# Reading a Mixed Surface: A Small Binder for RecX

The target is the regulatory protein RecX from Leptotrichiaceae, a member of a family best known for modulating the recombinase RecA. The site poses a mixed chemical problem. Aromatic and aliphatic side chains offer nonpolar surface, but acidic, basic and polar groups sit among them, and a loop exposes backbone that can hydrogen-bond. A binder must cover the greasy parts without burying a charge that has no partner.

Every structure and every outcome below is computed; nothing here has been measured at the bench.

Target sequence: MIIQKIKSNKLYLENDEVIDINPDIIHEFKLKSNMDISGIYTDIIKASIKNKAFYYIYLKSRTRYELLSKLKLKYFDKKELIEEVLDYLEENLYINDVDYAISYILSHKNSKTKNTMKLLQKGIKKQDIDEAYEDIPNDMEKEQLSEEVRKLKEKNYEDAKIILTLTRKGYRYNDIKENLKK

Starting binder sequence: MSDDEQAREDFREFMREQERLEKLAEEAKRNGNKYLYRKYLRVALIRGYLFFSGFHSISELIEFARRFLQ

The predicted pose of the binder on its target:
């Protein structure tokens, strides 16, 4: 397995494989044209996956599942190596699904039920979502609901439309009705 | 400014923000806010990787920190 050329942060192999790299990878492995990399190929791929993972995290915050999904599209048949990189990222705090969930909950004015459903869809385990809610003030949902009712009243929504709108955000009927009496 | 002078200025600017983020993280830890501690530390760690990987300018790293801490 021999390097054909190194150009534009890509490693071109004689078997037509192209590996995304960066200057740090070139320096760490002392990569150069005509070098046989058969003995270090796995290490180079893991370094490439790690570099790409940091690029994806740079673009936006992601759950472990979301990052796995994106990396699988770029690194075909490398799931085991991707999982090893993701374990490293989790162990070293670069990603954390509990912290993702906390950030999501704080920035989305939905009920606990709806936020939990959305976070499950993003691949976060129920236990991590539950752990995230342990860091959320108990009265935050009540305050959010009260604020949402106030905003809709300011828009001149009638009570029936307020109930429908907030039911779609996952709030309970009785809680909405209590806030409408205020 | 020479290329060497610019590189030293870039490293000083990078380190200044790293030290600020680390101070914020330690402050959050002392206050018992584990979420905020990990948030500041994560930004600093990712910035460190991106800076030494050679792909990102100081301006891009400032923008990343802004988006993440928003």
């Amino acid at each position: 397995m021999i390097i054909q050329k190194i150009k534009s942060n890509k490693l071109y192999l004689e078997n037509d494989e192209v590996i995304d790299i960066n200057p740090d990878i070139i320096h760490e492995f002392k990569l150069k044209s005509n070098m046989d990399i058969s003995g270090i190929y796995t290490d180079i791929i893991k370094a490439s996956i790690k570099n790409k993972a940091f690029y994806y995290i740079y673009l936006k915050s992601r759950t472990r599942y979301e990052l796995l999904s994106k990396l699988k599209l770029k690194y075909f048949d490398k799931k085991e190596l991707i999982e090893e990189v993701l374990d490293y990222l989790e162990e070293n705090l670069y990603i954390n699904d509990v912290d993702y969930a906390i950030s999501y909950i704080l920035s989305h004015k939905n009920s606990k039920t709806k936020n939990t459903m959305k976070l499950l869809q993003k691949g976060i385990k129920k236990q991590d979502i539950d752990e995230a809610y342990e860091d959320i003030p108990n009265d935050m949902e009540k305050e959010q609901l009260s604020e949402e009712v106030r905003k809709l009243k300011e828009k001149n929504y009638e009570d029936a439309k307020i109930i429908l709108t907030l039911t779609r955000k996952g709030y309970r009927y009785n809680d909405i009705k209590e806030n409408l009496k205020k | 400014m020479s290329d060497d002078e610019q590189a030293r200025e870039d490293f000083r600017e990078f380190m200044r923000e790293q030290e600020r983020l680390e101070k914020l993280a330690e402050e959050a830890k002392r206050n018992g806010n584990k979420y905020l501690y990990r948030k500041y530390l994560r930004v600093a760690l990712i910035r460190g990787y991106l800076f030494f990987s050679g792909f990102h300018s100081i301006s891009e790293l400032i923008e990343f920190a802004r988006r993440f801490l928003q």

The binder has 70 residues. Its second helix supplies most of the interface. Y35, R38, L41 and R42 face the target's L93, Y94, D99, I102 and S103, while L45, I46, Y49 and L50 run along the target's Y94, K50, F54, I57 and Y58. A loop carrying F55 and H56 follows, and then a third helix, where F64 and R67 meet the target's Y58. Each round changes the parent, the best design so far.

## 1. L41→R/F64→L

It would seem that L41→R/F64→L leaves predicted affinity for the target lower, so the parent stays. In the parent, the binder's L41 packs against the target's L93, and its F64 against the target's Y58. With both changes in place, the model gives no reliable placement for either new side chain. One change puts a charge beside a leucine and the other removes an aromatic ring; the round cannot say which matters more.

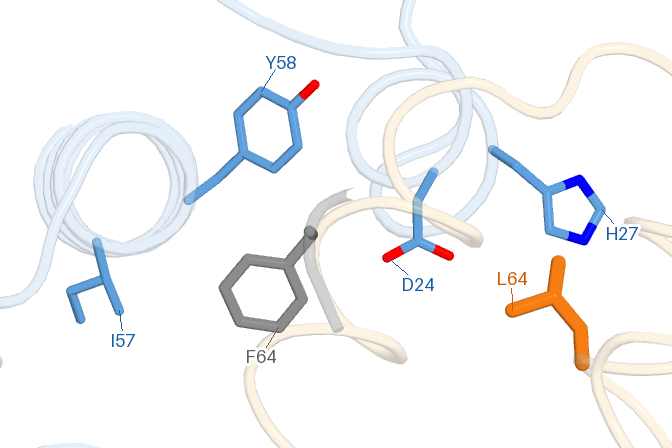
Close-up of F64→L, with the old side chain in gray, the new one in orange and the target's D24, H27, I57 and Y58 in blue. Only one of the repeated predictions is pictured each time, with dashes for its possible hydrogen bonds; only those that persist from model to model count as bonds in the text.

## 2. Y49→R/F64→I

Judged against the parent, Y49→R/F64→I confers much diminished predicted binding, and the parent is kept. The binder's Y49, on helix 2, lies over the target's K50 and F54, while F64 again covers Y58. Neither replacement is placed with confidence. Arginine brings a positive charge close to the target's lysine, which may contribute, but two aromatic rings vanish at once and the effects cannot be separated.

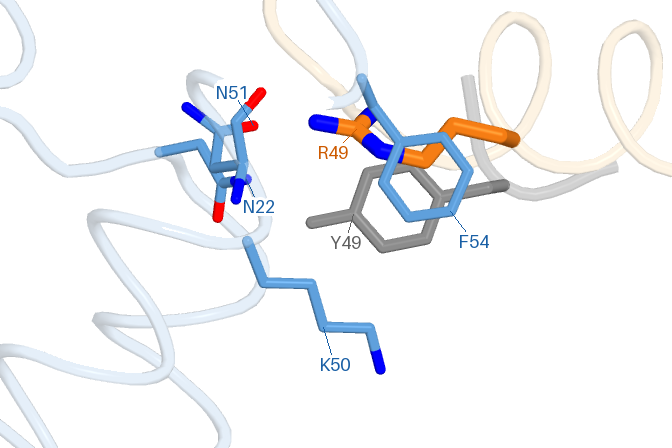
Close-up of Y49→R beside the target's N22, K50, N51 and F54.

## 3. F52→H

Were the binder to take on F52→H, the predicted result would be a large loss of binding. The parent does not change. F52 sits near the end of helix 2 and has no steady contact with the target, and the histidine is not placed reliably either. The contacts therefore do not explain the size of this drop.

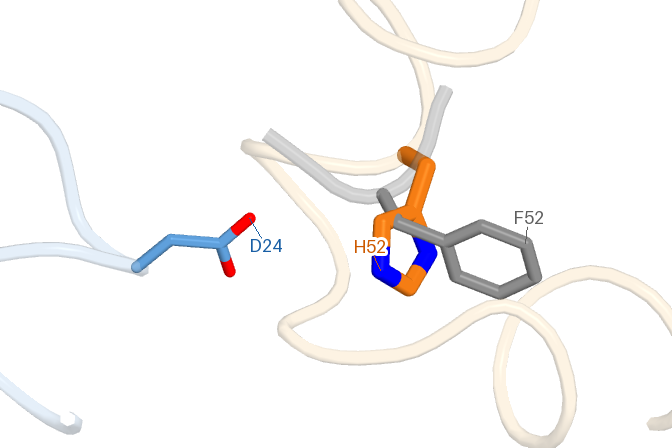
Close-up of F52→H near the target's D24.

## 4. H56→I

The binder with H56→I outbinds the parent in the prediction and becomes the new parent. Residue 56 is in the loop after helix 2, and both the old histidine and the new isoleucine pack against the target's Y58. Next to it, the binder's F55 gives up the target's N9 and takes up Y55. A likely reason is polarity: a fully nonpolar side chain suits the tyrosine's ring better than histidine does.

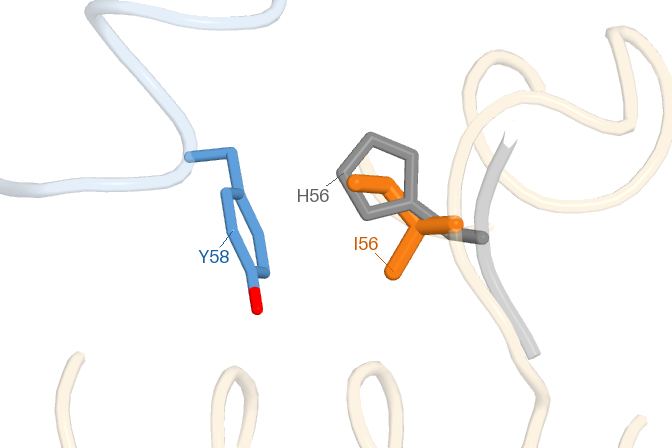
Close-up of H56→I against the target's Y58.

## 5. F52→K/F55→M

By the model's estimate, F52→K/F55→M appears to boost binding, and the pair is carried forward. K52 makes only a marginal approach to the target's D24, much as F52 did, but it now offers a positive charge to an acidic residue. In the loop, F55 packs on the target's Y55, whereas M55 packs on N51. The charge match at D24 is a plausible help, though the two changes arrive together and neither can claim the gain.

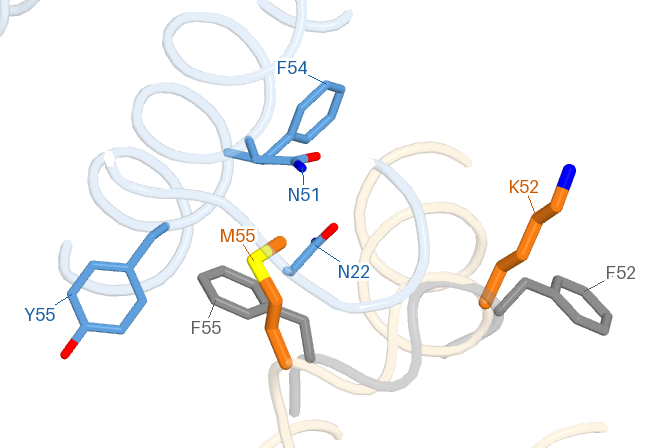
Close-up of F52→K and F55→M near the target's N22, N51, F54 and Y55.

## 6. R38→K

R38→K appears to impair predicted binding to the target, and the parent stands. R38, on helix 2, packs on the target's L93 and D99 and forms a salt bridge with D99. Lysine keeps the contact with L93 but loses D99 altogether. Both side chains are positive, so charge alone seems not to be enough here. The predicted pose also shifts, which makes a residue-by-residue comparison less certain.

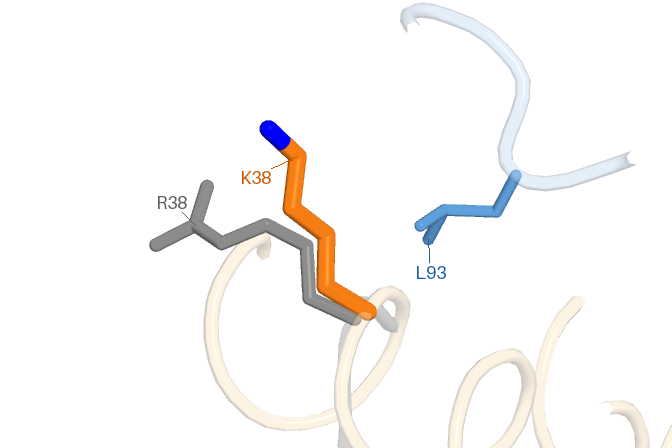
Close-up of R38→K beside the target's L93.

## 7. L50→I

It would seem that L50→I leaves predicted affinity about where it was, so the parent is retained. Leucine and isoleucine both pack on the target's F54 and Y58 from the same point on helix 2. Around them, small trades occur: the binder's K52 gains a salt bridge with the target's D24, while Y49 loses its hydrogen bond to N51. The two side chains are equal in size and equally nonpolar, which probably accounts for the tie.

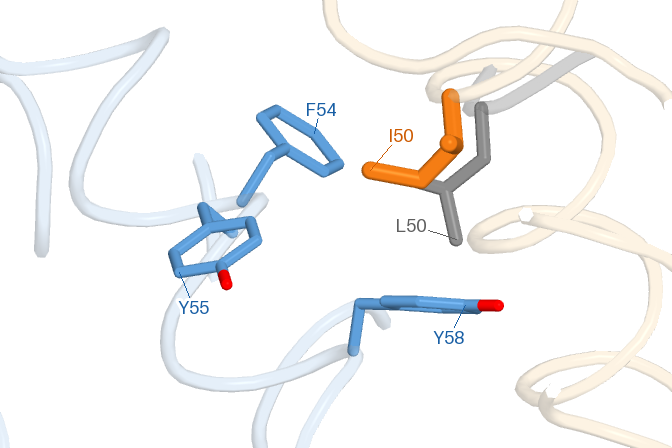
Close-up of L50→I over the target's F54, Y55 and Y58.

## 8. R42→Y

Judged against the parent, R42→Y confers much diminished predicted binding, and it is not adopted. R42 does several jobs from the middle of helix 2: it packs on the target's L93, Y94 and D99, hydrogen-bonds to the backbone of L93 and forms a salt bridge with D99. The tyrosine has no dependable placement. It is also uncharged, so it cannot replace the salt bridge, and that is the likeliest cost.

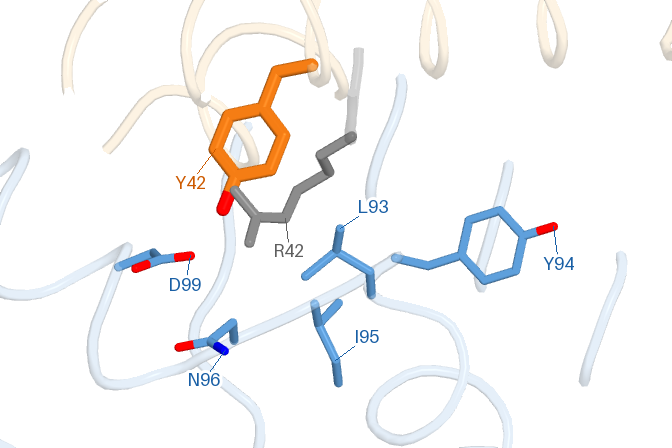
Close-up of R42→Y near the target's L93, Y94, I95, N96 and D99.

## 9. F64→I

Were the binder to take on F64→I, the predicted result would be a loss of binding; the parent remains. This isolates one half of round 2. I64 still packs on the target's Y58 and adds L59, and the binder's R47 gains a hydrogen bond to Y58. Farther off, however, L41 and R42 both lose their packing on L93, and R42 its packing on D99. Losing the aromatic ring that faces Y58 may be what hurts.

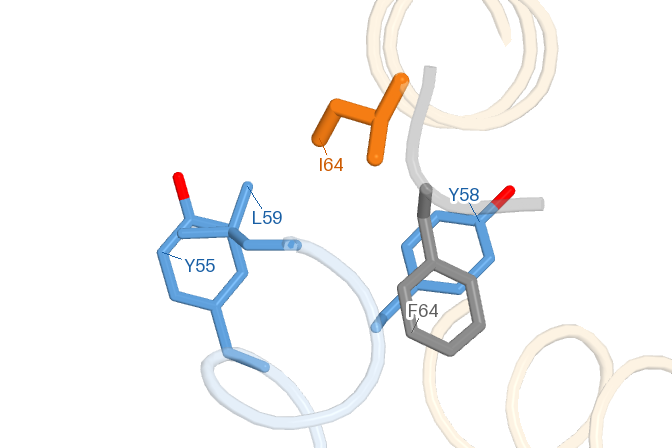
Close-up of F64→I beside the target's Y55, Y58 and L59.

## 10. L45→A/L50→F

The binder with L45→A/L50→F underperforms the parent in the prediction, and the parent holds. A45 still touches the target's Y94, but with a much smaller side chain. F50 keeps F54 and Y58 and adds Y55. Nearby, the binder's I46 swaps the target's I57 for Y94, and I56 loses Y55. The lost bulk at 45 is one candidate cause and crowding from the larger ring at 50 is another; the pair does not separate them.

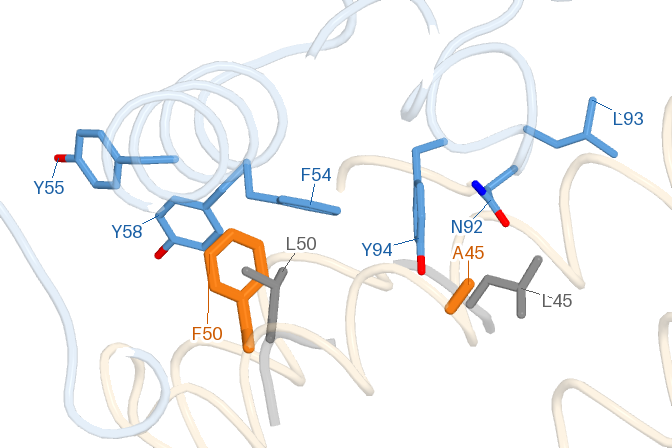
Close-up of L45→A and L50→F near the target's F54, Y55, Y58, N92, L93 and Y94.

## 11. K52→N

According to the model, K52→N appears to compromise binding severely, and the parent is unchanged. The lysine only grazes the target's D24, while the asparagine forms a hydrogen bond to the target's S61 in a different overall pose. An added hydrogen bond evidently does not compensate. Asparagine carries no charge to offer D24, which may matter, but the altered pose leaves the cause open.

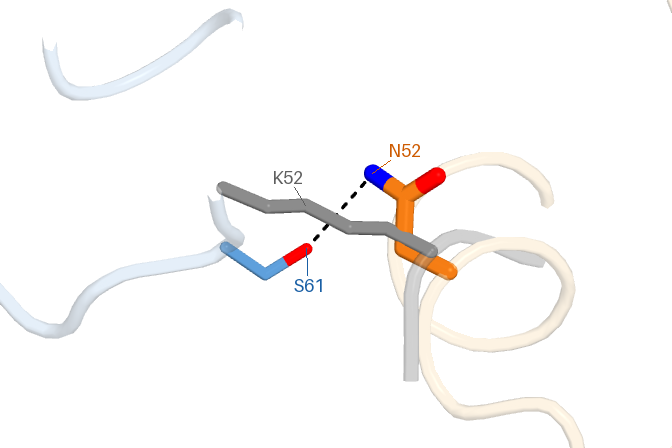
Close-up of K52→N beside the target's S61.

## 12. L41→R/Y49→M

L41→R/Y49→M appears to have almost no effect on predicted binding, so the parent is kept. R41 still packs on the target's L93, as L41 does. M49 keeps F54 and gains Y94, but gives up K50, N51 and the hydrogen bond that Y49 makes to N51. Meanwhile the binder's K52 forms a salt bridge with D24. Gains and losses may be cancelling, so neither change is shown to be harmless alone.

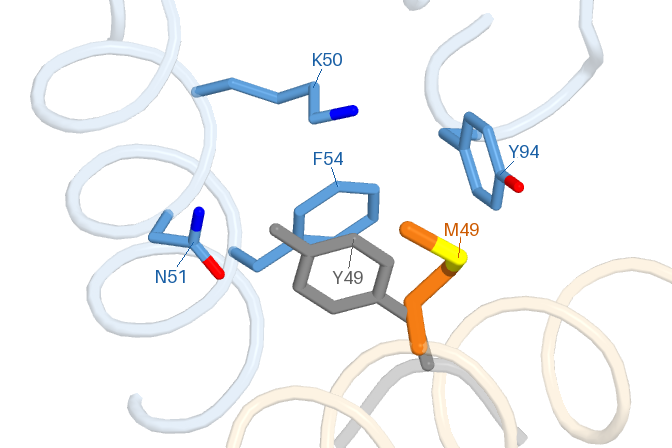
Close-up of Y49→M near the target's K50, N51, F54 and Y94.

## 13. R42→W

It would seem that R42→W leaves predicted affinity for the target far lower, and the parent stays. Unlike the tyrosine of round 8, this tryptophan is placed: it packs on the target's I57 and hydrogen-bonds to the backbone of Y94. The binder's Y35 also gains a hydrogen bond to S103. Yet the salt bridge with D99 is gone. Both uncharged aromatic replacements fail in the same direction, which supports the inference that the positive charge matters here.

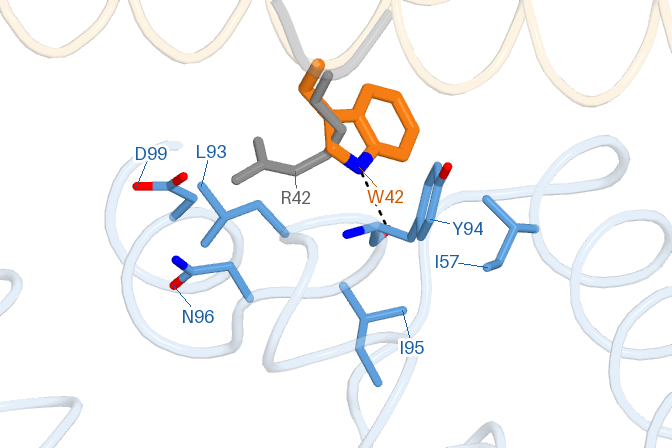
Close-up of R42→W near the target's I57, L93, Y94, I95, N96 and D99.

## 14. Y49→R

Judged against the parent, Y49→R confers diminished predicted binding, and the parent is retained. This is the other half of round 2, now tested alone. R49 keeps the target's F54, adds Y94 and hydrogen-bonds to Y88 and Y94, so it is hardly short of contacts. But it loses the hydrogen bond to N51 and sits close to K50. Repulsion between two positive charges is the simplest explanation.

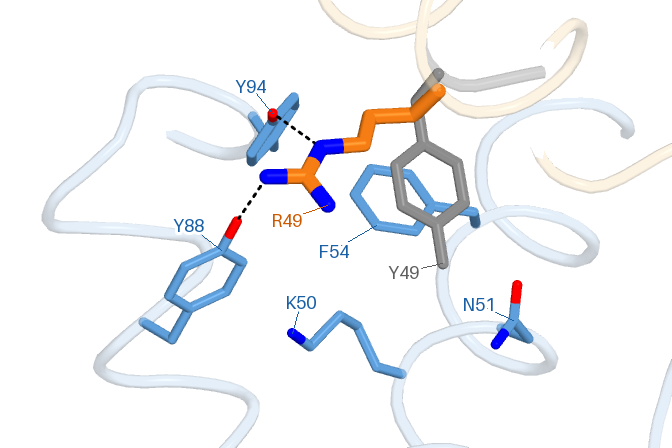
Close-up of Y49→R near the target's K50, N51, F54, Y88 and Y94.

## 15. F64→Y

Were the binder to take on F64→Y, the predicted result would be an improvement in binding, and the change is accepted. Y64 packs on the target's Y58 just as F64 does, and the only other listed shift is a lost contact between the binder's R42 and L93. The contacts do not account for the gain. What can be said is that tyrosine keeps the aromatic ring while adding a polar hydroxyl.

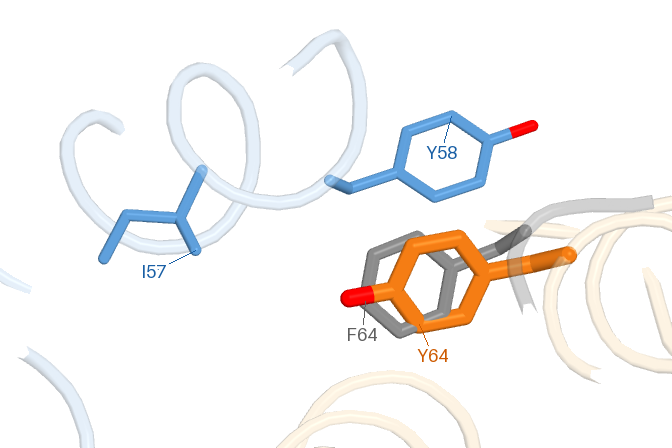
Close-up of F64→Y beside the target's I57 and Y58.

## The design that emerges

The best design is the parent left by round 15, carrying H56→I, F52→K/F55→M and F64→Y. It is predicted to bind far better than the starting binder.

Final binder sequence: MSDDEQAREDFREFMREQERLEKLAEEAKRNGNKYLYRKYLRVALIRGYLFKSGMISISELIEYARRFLQ

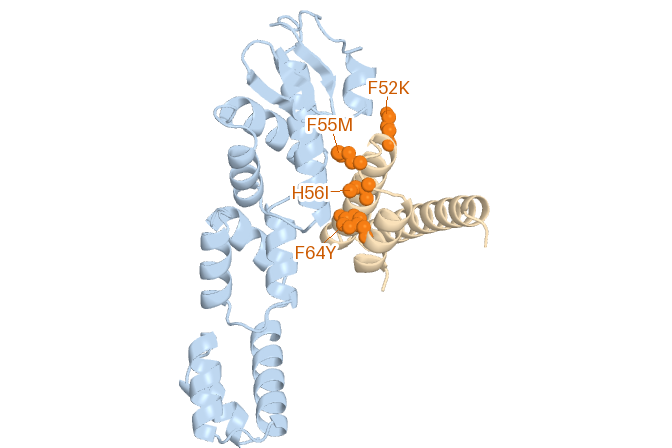
The whole final complex, with the target in pale blue, the binder in pale orange and the side chains that differ from the start as orange spheres.

## What this target wants from a binder

The predictions favor arginine at binder positions 38 and 42, where both side chains form salt bridges with the target's D99. Lysine at 38 and uncharged aromatics at 42 are all disfavored, even when they find other contacts.

Against the target's Y58, they favor an aromatic side chain at 64, with tyrosine ahead of phenylalanine and isoleucine behind, and a nonpolar isoleucine at 56. At 50, which covers F54 and Y58, leucine and isoleucine serve equally well; phenylalanine was tried only alongside a smaller residue at 45, so its own effect is unknown.

At 49, near the target's K50, a positive charge is best avoided. Tyrosine suits the spot, and methionine is tolerated at least when paired with arginine at 41. Position 41 itself remains unsettled, since its arginine was never tested alone.

At 52, close to the target's D24, lysine is favored over asparagine, though its gain over phenylalanine came together with methionine at 55. Y35, I46 and R67 also contribute to the final interface, but they were never varied, so their importance is presumed, not tested.

The broader lesson is that new contacts do not guarantee a better prediction. On this surface, matching charge and keeping the right kind of side chain appear to count for more.